Let's begin with the starting design, a 119-residue nanobody that had no convincing way of sitting on its target, the flagellin biosynthesis protein FlgD. Every structure and outcome here was computed rather than measured.

Here is the target: MKKYIKYTVLVLVLGLFANQAIAQTSKYKCMLQMSNYVGEGAYIVVSLINPKGQYEKTLYVMGDDKKWYKDIKEWYKFYNKKKKVDAKTGASVAGGDRSVTVLEIDDSKLNAGYKIRFESAVENQKYHVTDVEIPLTTEGLAEKAEGKGYIRFVKLSKM

And here is the starting binder: EVQLVESGGGLVQPGRSLTLSCAASGFTFSTSVMGWYRQAPGKQRELVAAIRETLTRDADSVKGRFTISRDNAKNSIYLQMNSLRPEDTALYYCARINTYRGRGSYTYWGQGTQVTVSS

Predicted starting complex, target first:
């Protein structure tokens, strides 16, 4: 009787500890304002970049037709390995547009050397591999980030 | 049917000027985004200039030298090309620009007009 009670308690305690490892994510409102450029509609890809400068995860794609994904040249190399976007997609954006989307980011990536990269391409115009790049730090998220290409600015706000 | 007919191309000497014209039909012209693109042999097609209402965009390579304009009464766009250089040699296309990039959406192209800048 006492012997089996000890084993039952030990098994229950081990089971409780095994169920405590839960990955946690936070949601960020992503406000993106396009510059007033004139031209074809833009595709934009939002990626999580690890501390080694490598693509780790696609966070969002502003453009829902896969035939244009090859225009986002550096990200496409990462995408093409998996042939699958494991992220939400939405409509492309044009000059003057404002987009509001939600990004889900693992809490462990904050202040850990990661970056959020915004790539932008317009057919028959320049491709911008780092139109916006935001350090995923408390300081980097505090202010809006100005773009270098088709993006005017991005503001990420924790929800 | 969308039709875009370019004219005004030709052979010109460096430093000279040329005006391209494009007559459009088959769509509501006054609200459309219009542009000039060019393609040199072995290169990708690139935007030269675009116009939305009164707002214009010029490629960096032609800024200060080329000017796009539109005349809604004539359903036409124009490209004034000044201070021409040999590197401006290309087939120039008129386009009705597609600002939505979804399935079944297209930019419409004319047949092109050749511009050759050579001594």
């Amino acid at each position: 009787m006492k012997k089996y009670i000890k084993y039952t308690v030990l098994v229950l305690v081990l089971g409780l500890f095994a169920n405590q490892a839960i990955a946690q994510t936070s949601k960020y409102k992503c406000m993106l304002q396009m510059s007033n450029y004139v031209g074809e509609g833009a595709y934009i890809v939002v990626s999580l970049i690890n501390p080694k400068g490598q693509y780790e995860k696609t966070l969002y794609v502003m453009g829902d037709d896969k035939k244009w994904y090859k225009d986002i040249k550096e990200w496409y190399k990462f995408y093409n390995k998996k042939k699958k976007v494991d992220a939400k997609t939405g409509a492309s954006v044009a000059g003057g547009d404002r987009s509001v989307t939600v990004l889900e980011i693992d809490d462990s990536k904050l202040n850990a050397g990661y970056k959020i990269r915004f790539e932008s391409a317009v057919e028959n115009q320049k491709y911008h591999v780092t139109d916006v790049e935001i350090p995923l730090t408390t300081e980097g998220l505090a202010e809006k980030a100005e773009g270098k290409g088709y993006i005017r600015f991005v503001k990420l706000s924790k929800m | 049917e969308v039709q875009l007919v370019e004219s005004g191309g030709g052979l010109v000497q460096p430093g000279r000027s040329l005006t391209l014209s494009c007559a459009a039909s088959g769509f509501t012209f006054s609200t459309s985004v219009m542009g000039w693109y060019r393609q040199a042999p072995g290169k990708q097609r690139e935007l030269v200039a675009a116009i939305r209402e009164t707002l214009t965009r010029d490629a960096d390579s032609v800024k200060g030298r080329f000017t796009i304009s539109r005349d809604n009464a004539k359903n036409s766009i124009y490209l004034q090309m000044n201070s021409l250089r040999p590197e401006d040699t290309a087939l120039y296309y008129c386009a009705r620009i597609n600002t939505y990039r979804g399935r079944g959406s297209y930019t419409y192209w004319g047949q092109g007009t050749q511009v050759t800048v050579s001594s």

I'll number residues sequentially along each chain, so don't expect a standard antibody scheme. Each variant was made from the running best and compared with it.

## Variant 1: I97P and Y100H

When I97P and Y100H were applied to the binder's CDR3 loop, predicted binding went down. Proline restricts the backbone, and histidine offers a smaller, more polar ring than tyrosine. But neither design had a reliable pose, so I can't point to a lost contact or blame either change alone. The starting design stayed.

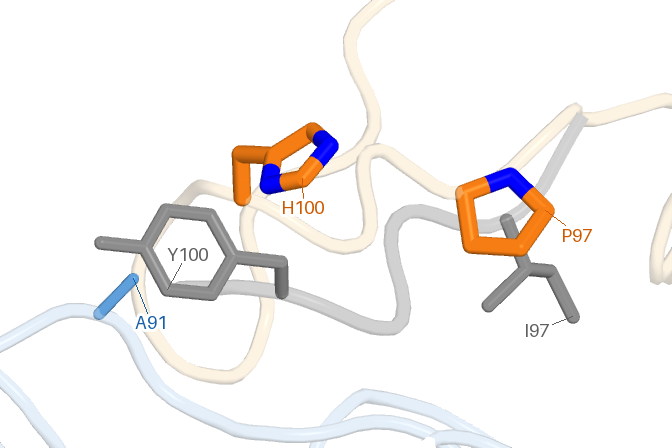
I97P and Y100H near target Ala91, with the old binder laid onto the new pose, old side chains in gray, new ones in orange and target residues in blue. Only one of the repeated predictions is pictured each time, with dashes for its possible hydrogen bonds; the text counts only contacts that most of the models share.

## Variant 2: G102R and R103G

G102R with R103G impaired modelled binding. Together they moved a positive charge one step back along CDR3, trading places with a flexible glycine. The binder's placement remained uncertain, leaving no contacts to explain the decline, and the swap was dropped.

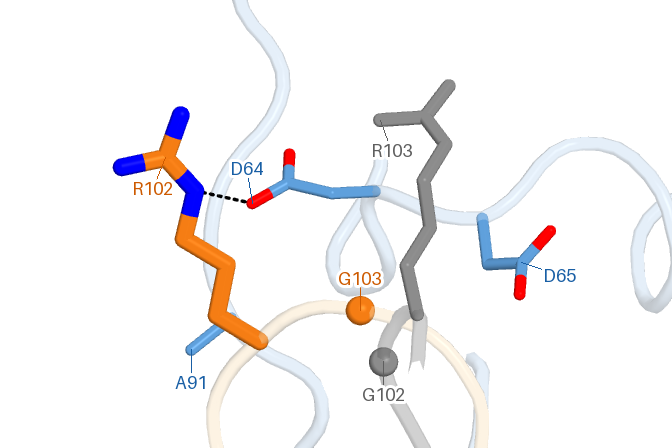
G102R and R103G near target Asp64, Asp65 and Ala91, with the old binder laid onto the new pose.

## Variant 3: Y106E

Against the running best, the Y106E variant won on predicted affinity and took its place. A CDR3 aromatic ring had become a negatively charged side chain, and we now had a pose worth reading. Yet binder Glu106 made no consistent contact with the target, so its contacts at this stage didn't explain the gain.

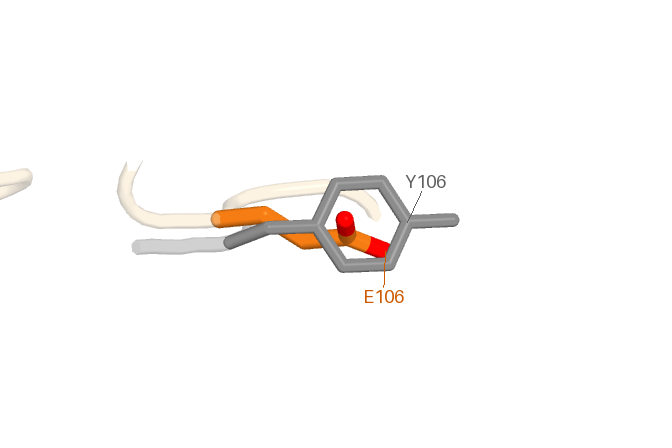
Y106E, with no target residue close enough to be drawn.

## Variant 4: R57Y

Following R57Y, the target was predicted to be bound far better than by the running best. In CDR2, Arg57 had rested against target Val38. Tyr57 kept that contact and also reached target Gln125, perhaps because a broad, flat ring could cover both.

Three contacts disappeared: binder Tyr37 with target Asn124, binder Leu47 with target Gln125, and binder Ala50 with target Val38. Even so, R57Y was carried forward.

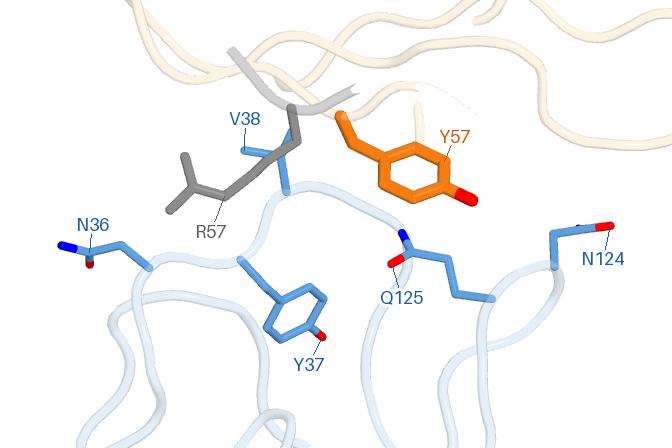
R57Y beside target Asn36, Tyr37, Val38, Asn124 and Gln125.

## Variant 5: N98Y and T99W

In the variant with N98Y and T99W, computed recognition of the target was far poorer. Binder Asn98 had grazed target Glu40 and Gly41, while binder Thr99 lay against target Ala94. With two large rings in this part of CDR3, no dependable pose remained. Crowding is a plausible cause, though we can't separate the changes. Neither was kept.

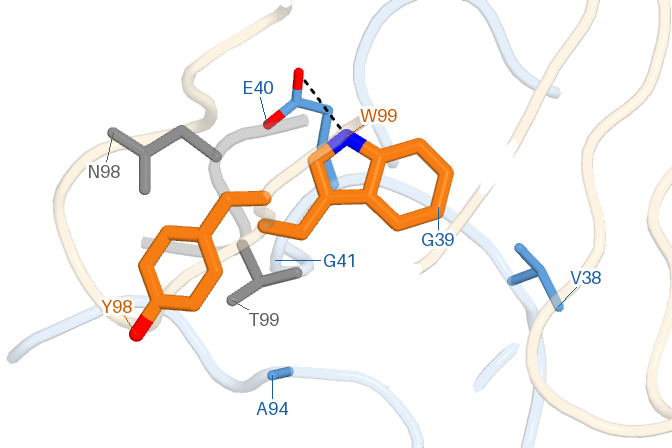
N98Y and T99W with target Val38, Gly39, Glu40, Gly41 and Ala94.

## Variant 6: I97M

With I97M applied, predicted binding stayed about flat. At the base of CDR3, Ile97 had leaned on target Glu40, and the more flexible methionine touched target Gly39 as well.

Elsewhere, binder Tyr37 and Leu47 regained target Asn124 and Gln125, respectively, and binder Thr107 formed a hydrogen bond to Glu40. But binder Thr99 and Tyr100 let go of target Ala94 and Ala91. Gains and losses may have cancelled, and Ile97 stayed.

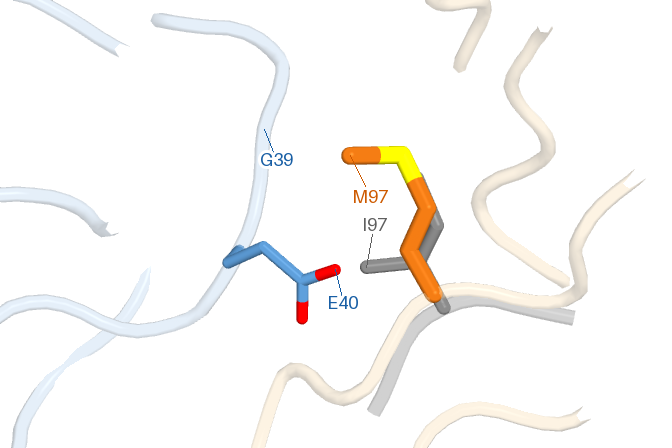
I97M next to target Gly39 and Glu40.

## Variant 7: Y57F

Y57F made little difference to modelled binding. Phenylalanine is tyrosine without the hydroxyl, and it sat against the same target residues, Val38 and Gln125. That suggests the ring was doing the useful work at this CDR2 position. The running best kept Tyr57.

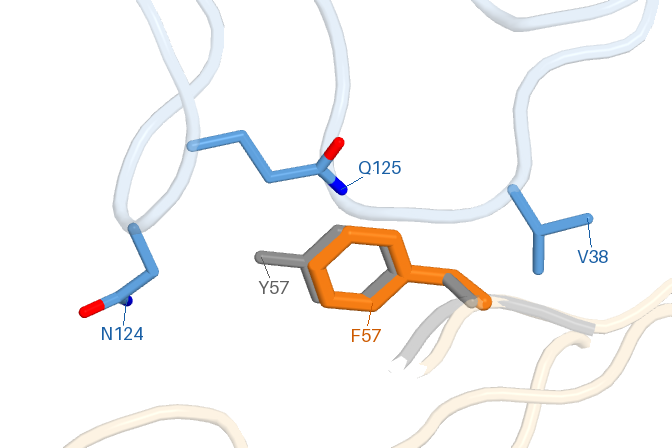
Y57F with target Val38, Asn124 and Gln125.

## Variant 8: Y100R and G102S

The variant carrying Y100R and G102S beat the running best on predicted affinity. In CDR3, Tyr100 had rested on target Ala91, whereas Arg100 used its backbone to hydrogen-bond to target Ser92. Binder Arg101 gave up its own backbone bond to that serine, and binder Thr99 loosened from target Ala94. Binder Gly102 had brushed target Tyr43, Asp64 and Asp65, while Ser102 brushed only the aspartates.

The loop may have settled more comfortably, but I can't credit either change alone. Both were carried forward.

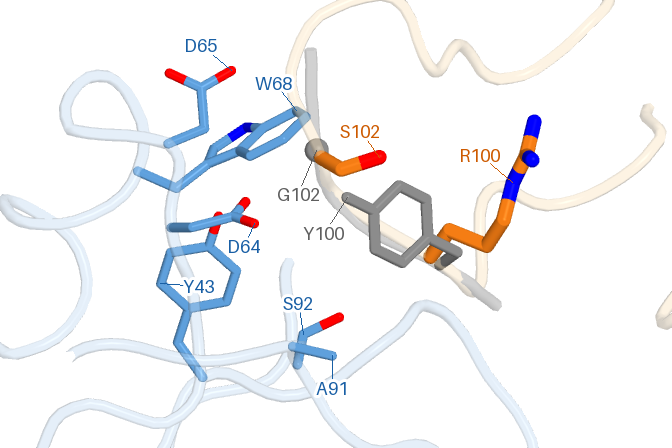
Y100R and G102S among target Tyr43, Asp64, Asp65, Trp68, Ala91 and Ser92.

## Variant 9: E53D

After E53D, the target was expected to be bound about as well as before. This shortened a CDR2 side chain by one carbon and preserved its charge. Neither version held a lasting target contact, which fits the tie, and Glu53 remained.

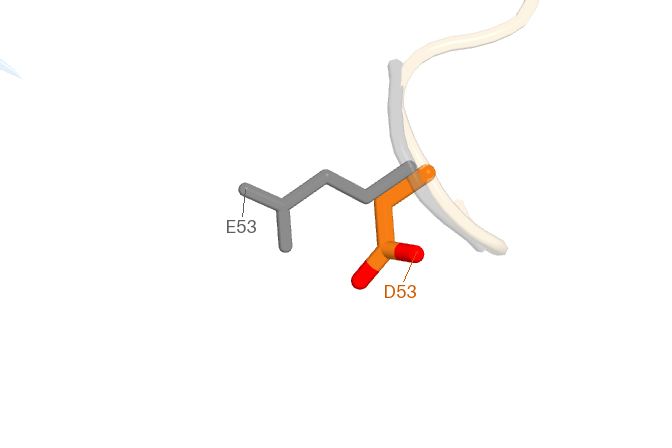
E53D, with no target residue near enough to appear.

## Variant 10: R101Q

In the R101Q variant, predicted recognition was poorer. Consider how much this CDR3 arginine had been doing. It formed salt bridges with target Glu40, Asp71 and Glu123, lay against target Gly41, Tyr43 and Trp68, and hydrogen-bonded through its backbone to Tyr43.

Glutamine still rested on Tyr43 and made a backbone bond to target Ser92, but it had no charge to offer the acidic cluster, which likely explains the decline. Binder Asn98 and Arg100 also lost their backbone bonds to target Gly41 and Ser92. A new salt bridge from Arg100 to target Asp97 apparently couldn't compensate, and Arg101 stayed.

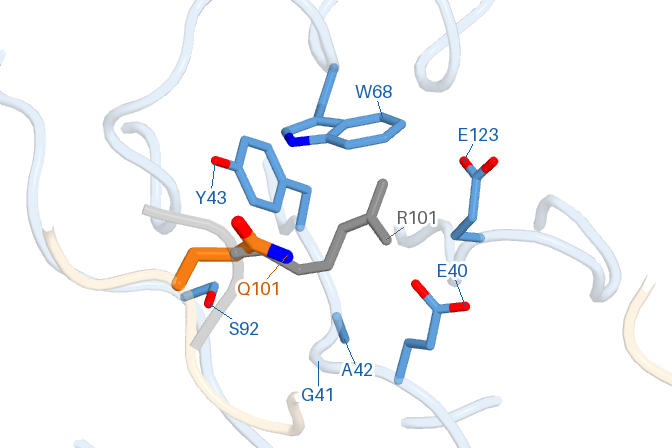
R101Q among target Glu40, Gly41, Tyr43, Trp68, Ser92 and Glu123.

## Variant 11: Y57T

When Y57T was applied, computed binding went down. Threonine still touched target Val38 and added a hydrogen bond to its backbone, but no longer reached target Gln125. Binder Leu47 shifted its packing from target Asn124 to Gln125 while gaining a backbone bond with Asn124, which binder Tyr37 now touched too.

Meanwhile, binder Arg52 and Arg100 lost hydrogen bonds to target Asn36 and Ser92. The rearranged contacts seemed a poor substitute for the ring, and Tyr57 was retained.

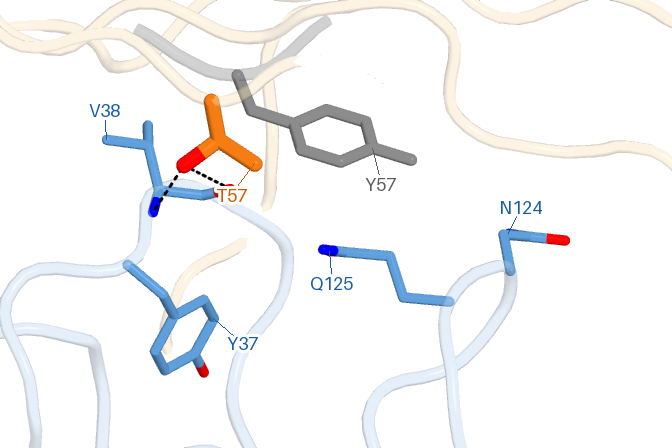
Y57T beside target Tyr37, Val38, Asn124 and Gln125.

## Variant 12: T99S

T99S weakened predicted binding. In CDR3, Thr99 had only skimmed target Gly39, Gly41, Ser92 and Ala94, and serine's contacts were similarly light, with Glu40 replacing Ser92. But notice that binder Arg101 lost its salt bridge to target Glu40. Threonine's extra methyl group may have helped hold the loop in shape. The change was discarded.

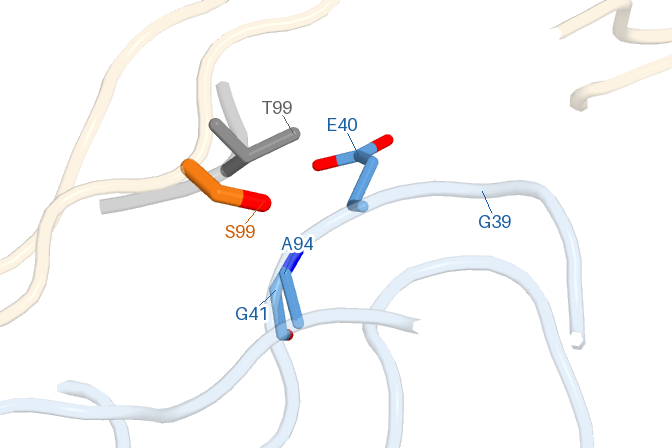
T99S near target Gly39, Glu40, Gly41 and Ala94.

## Variant 13: S105R

Against the running best, the S105R variant lost on modelled affinity. Neither side chain at this CDR3 position engaged the target steadily, yet the bridge between binder Arg101 and target Glu40 disappeared again. I'd infer an indirect effect of the added bulk or charge on the loop. Ser105 stayed.

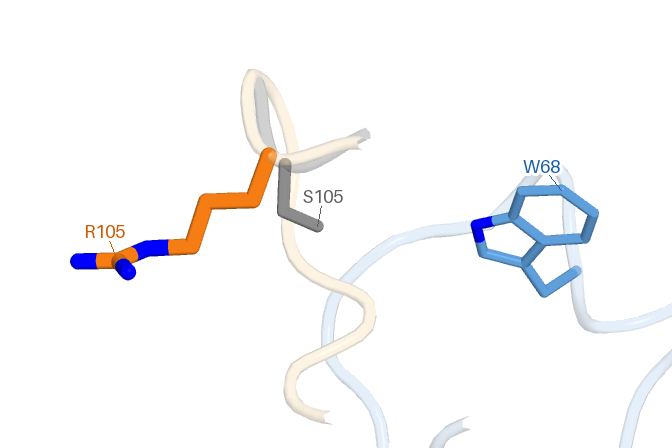
S105R with target Trp68.

## Variant 14: Y57R

Following Y57R, the target was predicted to be bound far worse than by the running best. The restored arginine lay against target Tyr37 and Val38 but missed Gln125. The three contacts that had vanished with R57Y returned, while binder Leu47 left target Asn124 and binder Arg52 lost its bond to the backbone of target Asn36. This reversal strengthened the case for a ring, and it wasn't kept.

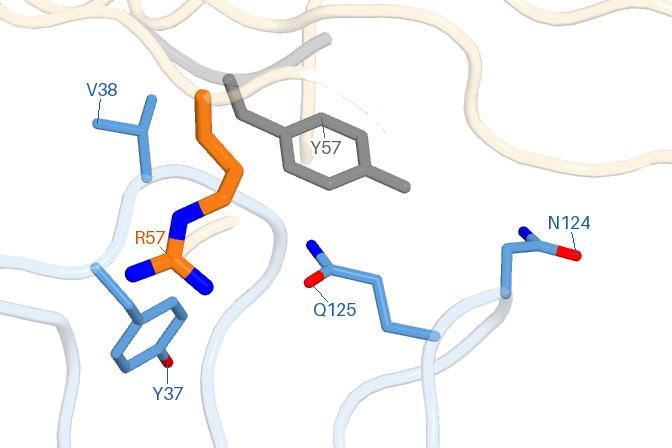
Y57R alongside target Tyr37, Val38, Asn124 and Gln125.

## Variant 15: A50I and Y57T

In the variant combining A50I and Y57T, computed recognition was far poorer. In CDR2, Ala50 had just grazed target Val38, while Tyr57 covered both Val38 and Gln125. Afterwards, the binder couldn't be placed reliably. Y57T alone had cost less and preserved a pose, so isoleucine appeared to add harm in this setting, perhaps by crowding Val38. Both changes were dropped.

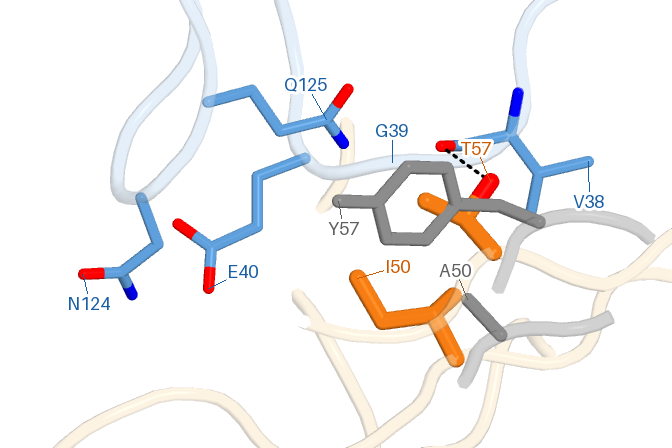
A50I and Y57T with target Val38, Gly39, Glu40, Asn124 and Gln125.

## Variant 16: Y57V

When Y57V was applied, predicted binding fell steeply. Valine touched target Val38 but not Gln125. The surrounding contacts shifted as they had with Y57R, and binder Arg52 also came away from Val38. So hydrophobicity alone seemed insufficient here. The similarly sized threonine may have suffered less because of its hydrogen bond. Tyr57 stayed.

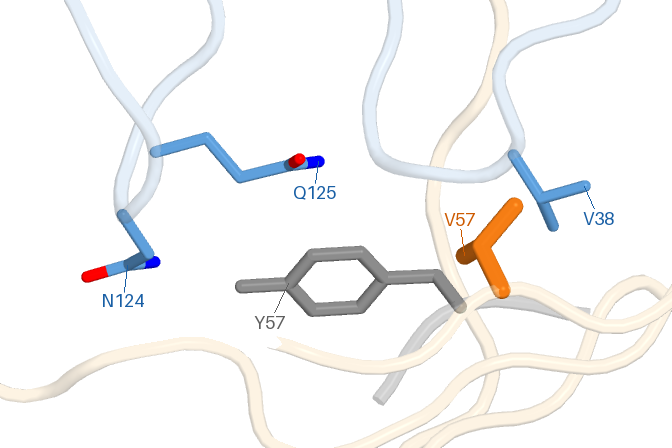
Y57V next to target Val38, Asn124 and Gln125.

## Variant 17: I97K

I97K severely impaired modelled binding. Binder Ile97 had rested against target Glu40, so you might have expected lysine to form a salt bridge. Instead, no trustworthy pose remained, leaving the cause uncertain. Since methionine had been tolerated, this position may need a nonpolar side chain even beside an acid. The change was rejected.

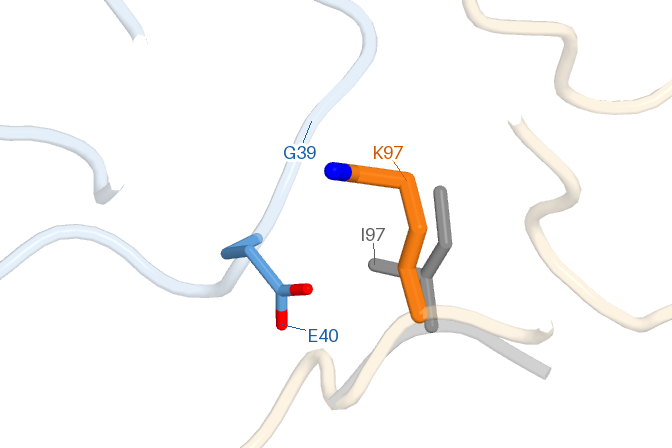
I97K near target Gly39 and Glu40.

## What this target wants

The best design overall was variant 8, carrying R57Y, Y100R, G102S and Y106E. It was predicted to bind far better than the start, although confidence in its interface was only moderate.

Here is its sequence: EVQLVESGGGLVQPGRSLTLSCAASGFTFSTSVMGWYRQAPGKQRELVAAIRETLTYDADSVKGRFTISRDNAKNSIYLQMNSLRPEDTALYYCARINTRRSRGSETYWGQGTQVTVSS

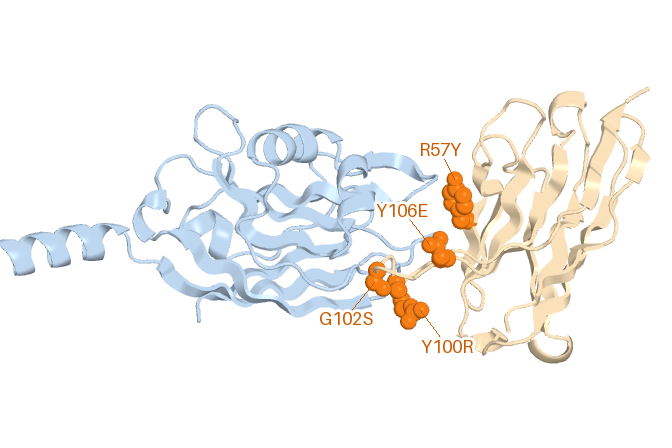
The whole final complex, with the target in pale blue, the binder in pale orange and side chains that differ from the start as orange spheres.

So what should you take away? In CDR2, the predictions favored an aromatic ring at position 57, tyrosine or phenylalanine, spanning target Val38 and Gln125. Nearby, binder Arg52 hydrogen-bonded to the backbone of target Asn36 and Tyr37, and binder Leu55 rested on Asn36. From the framework, Tyr37 hydrogen-bonded to target Glu40 and Leu47 touched target Asn124. Those supporting positions were never varied.

In CDR3, the predictions favored arginine at 101, facing target Glu40, Asp71 and Glu123. Around it, they favored isoleucine or methionine at 97, threonine at 99, and Arg100 with Ser102 as a pair, with backbone bonds tying binder Asn98 and Arg100 to target Gly41 and Ser92. They also preferred glutamate to tyrosine at 106, and in the final complex that glutamate formed a salt bridge with target Lys67.

They argued against arginine, valine or threonine at 57, the last especially alongside isoleucine at 50, and against lysine at 97, paired large rings at 98 and 99, and glutamine at 101. And keep an eye on the neighbors: serine at 99 and arginine at 105 hardly met the target, yet each cost Arg101 a salt bridge and lowered predicted binding.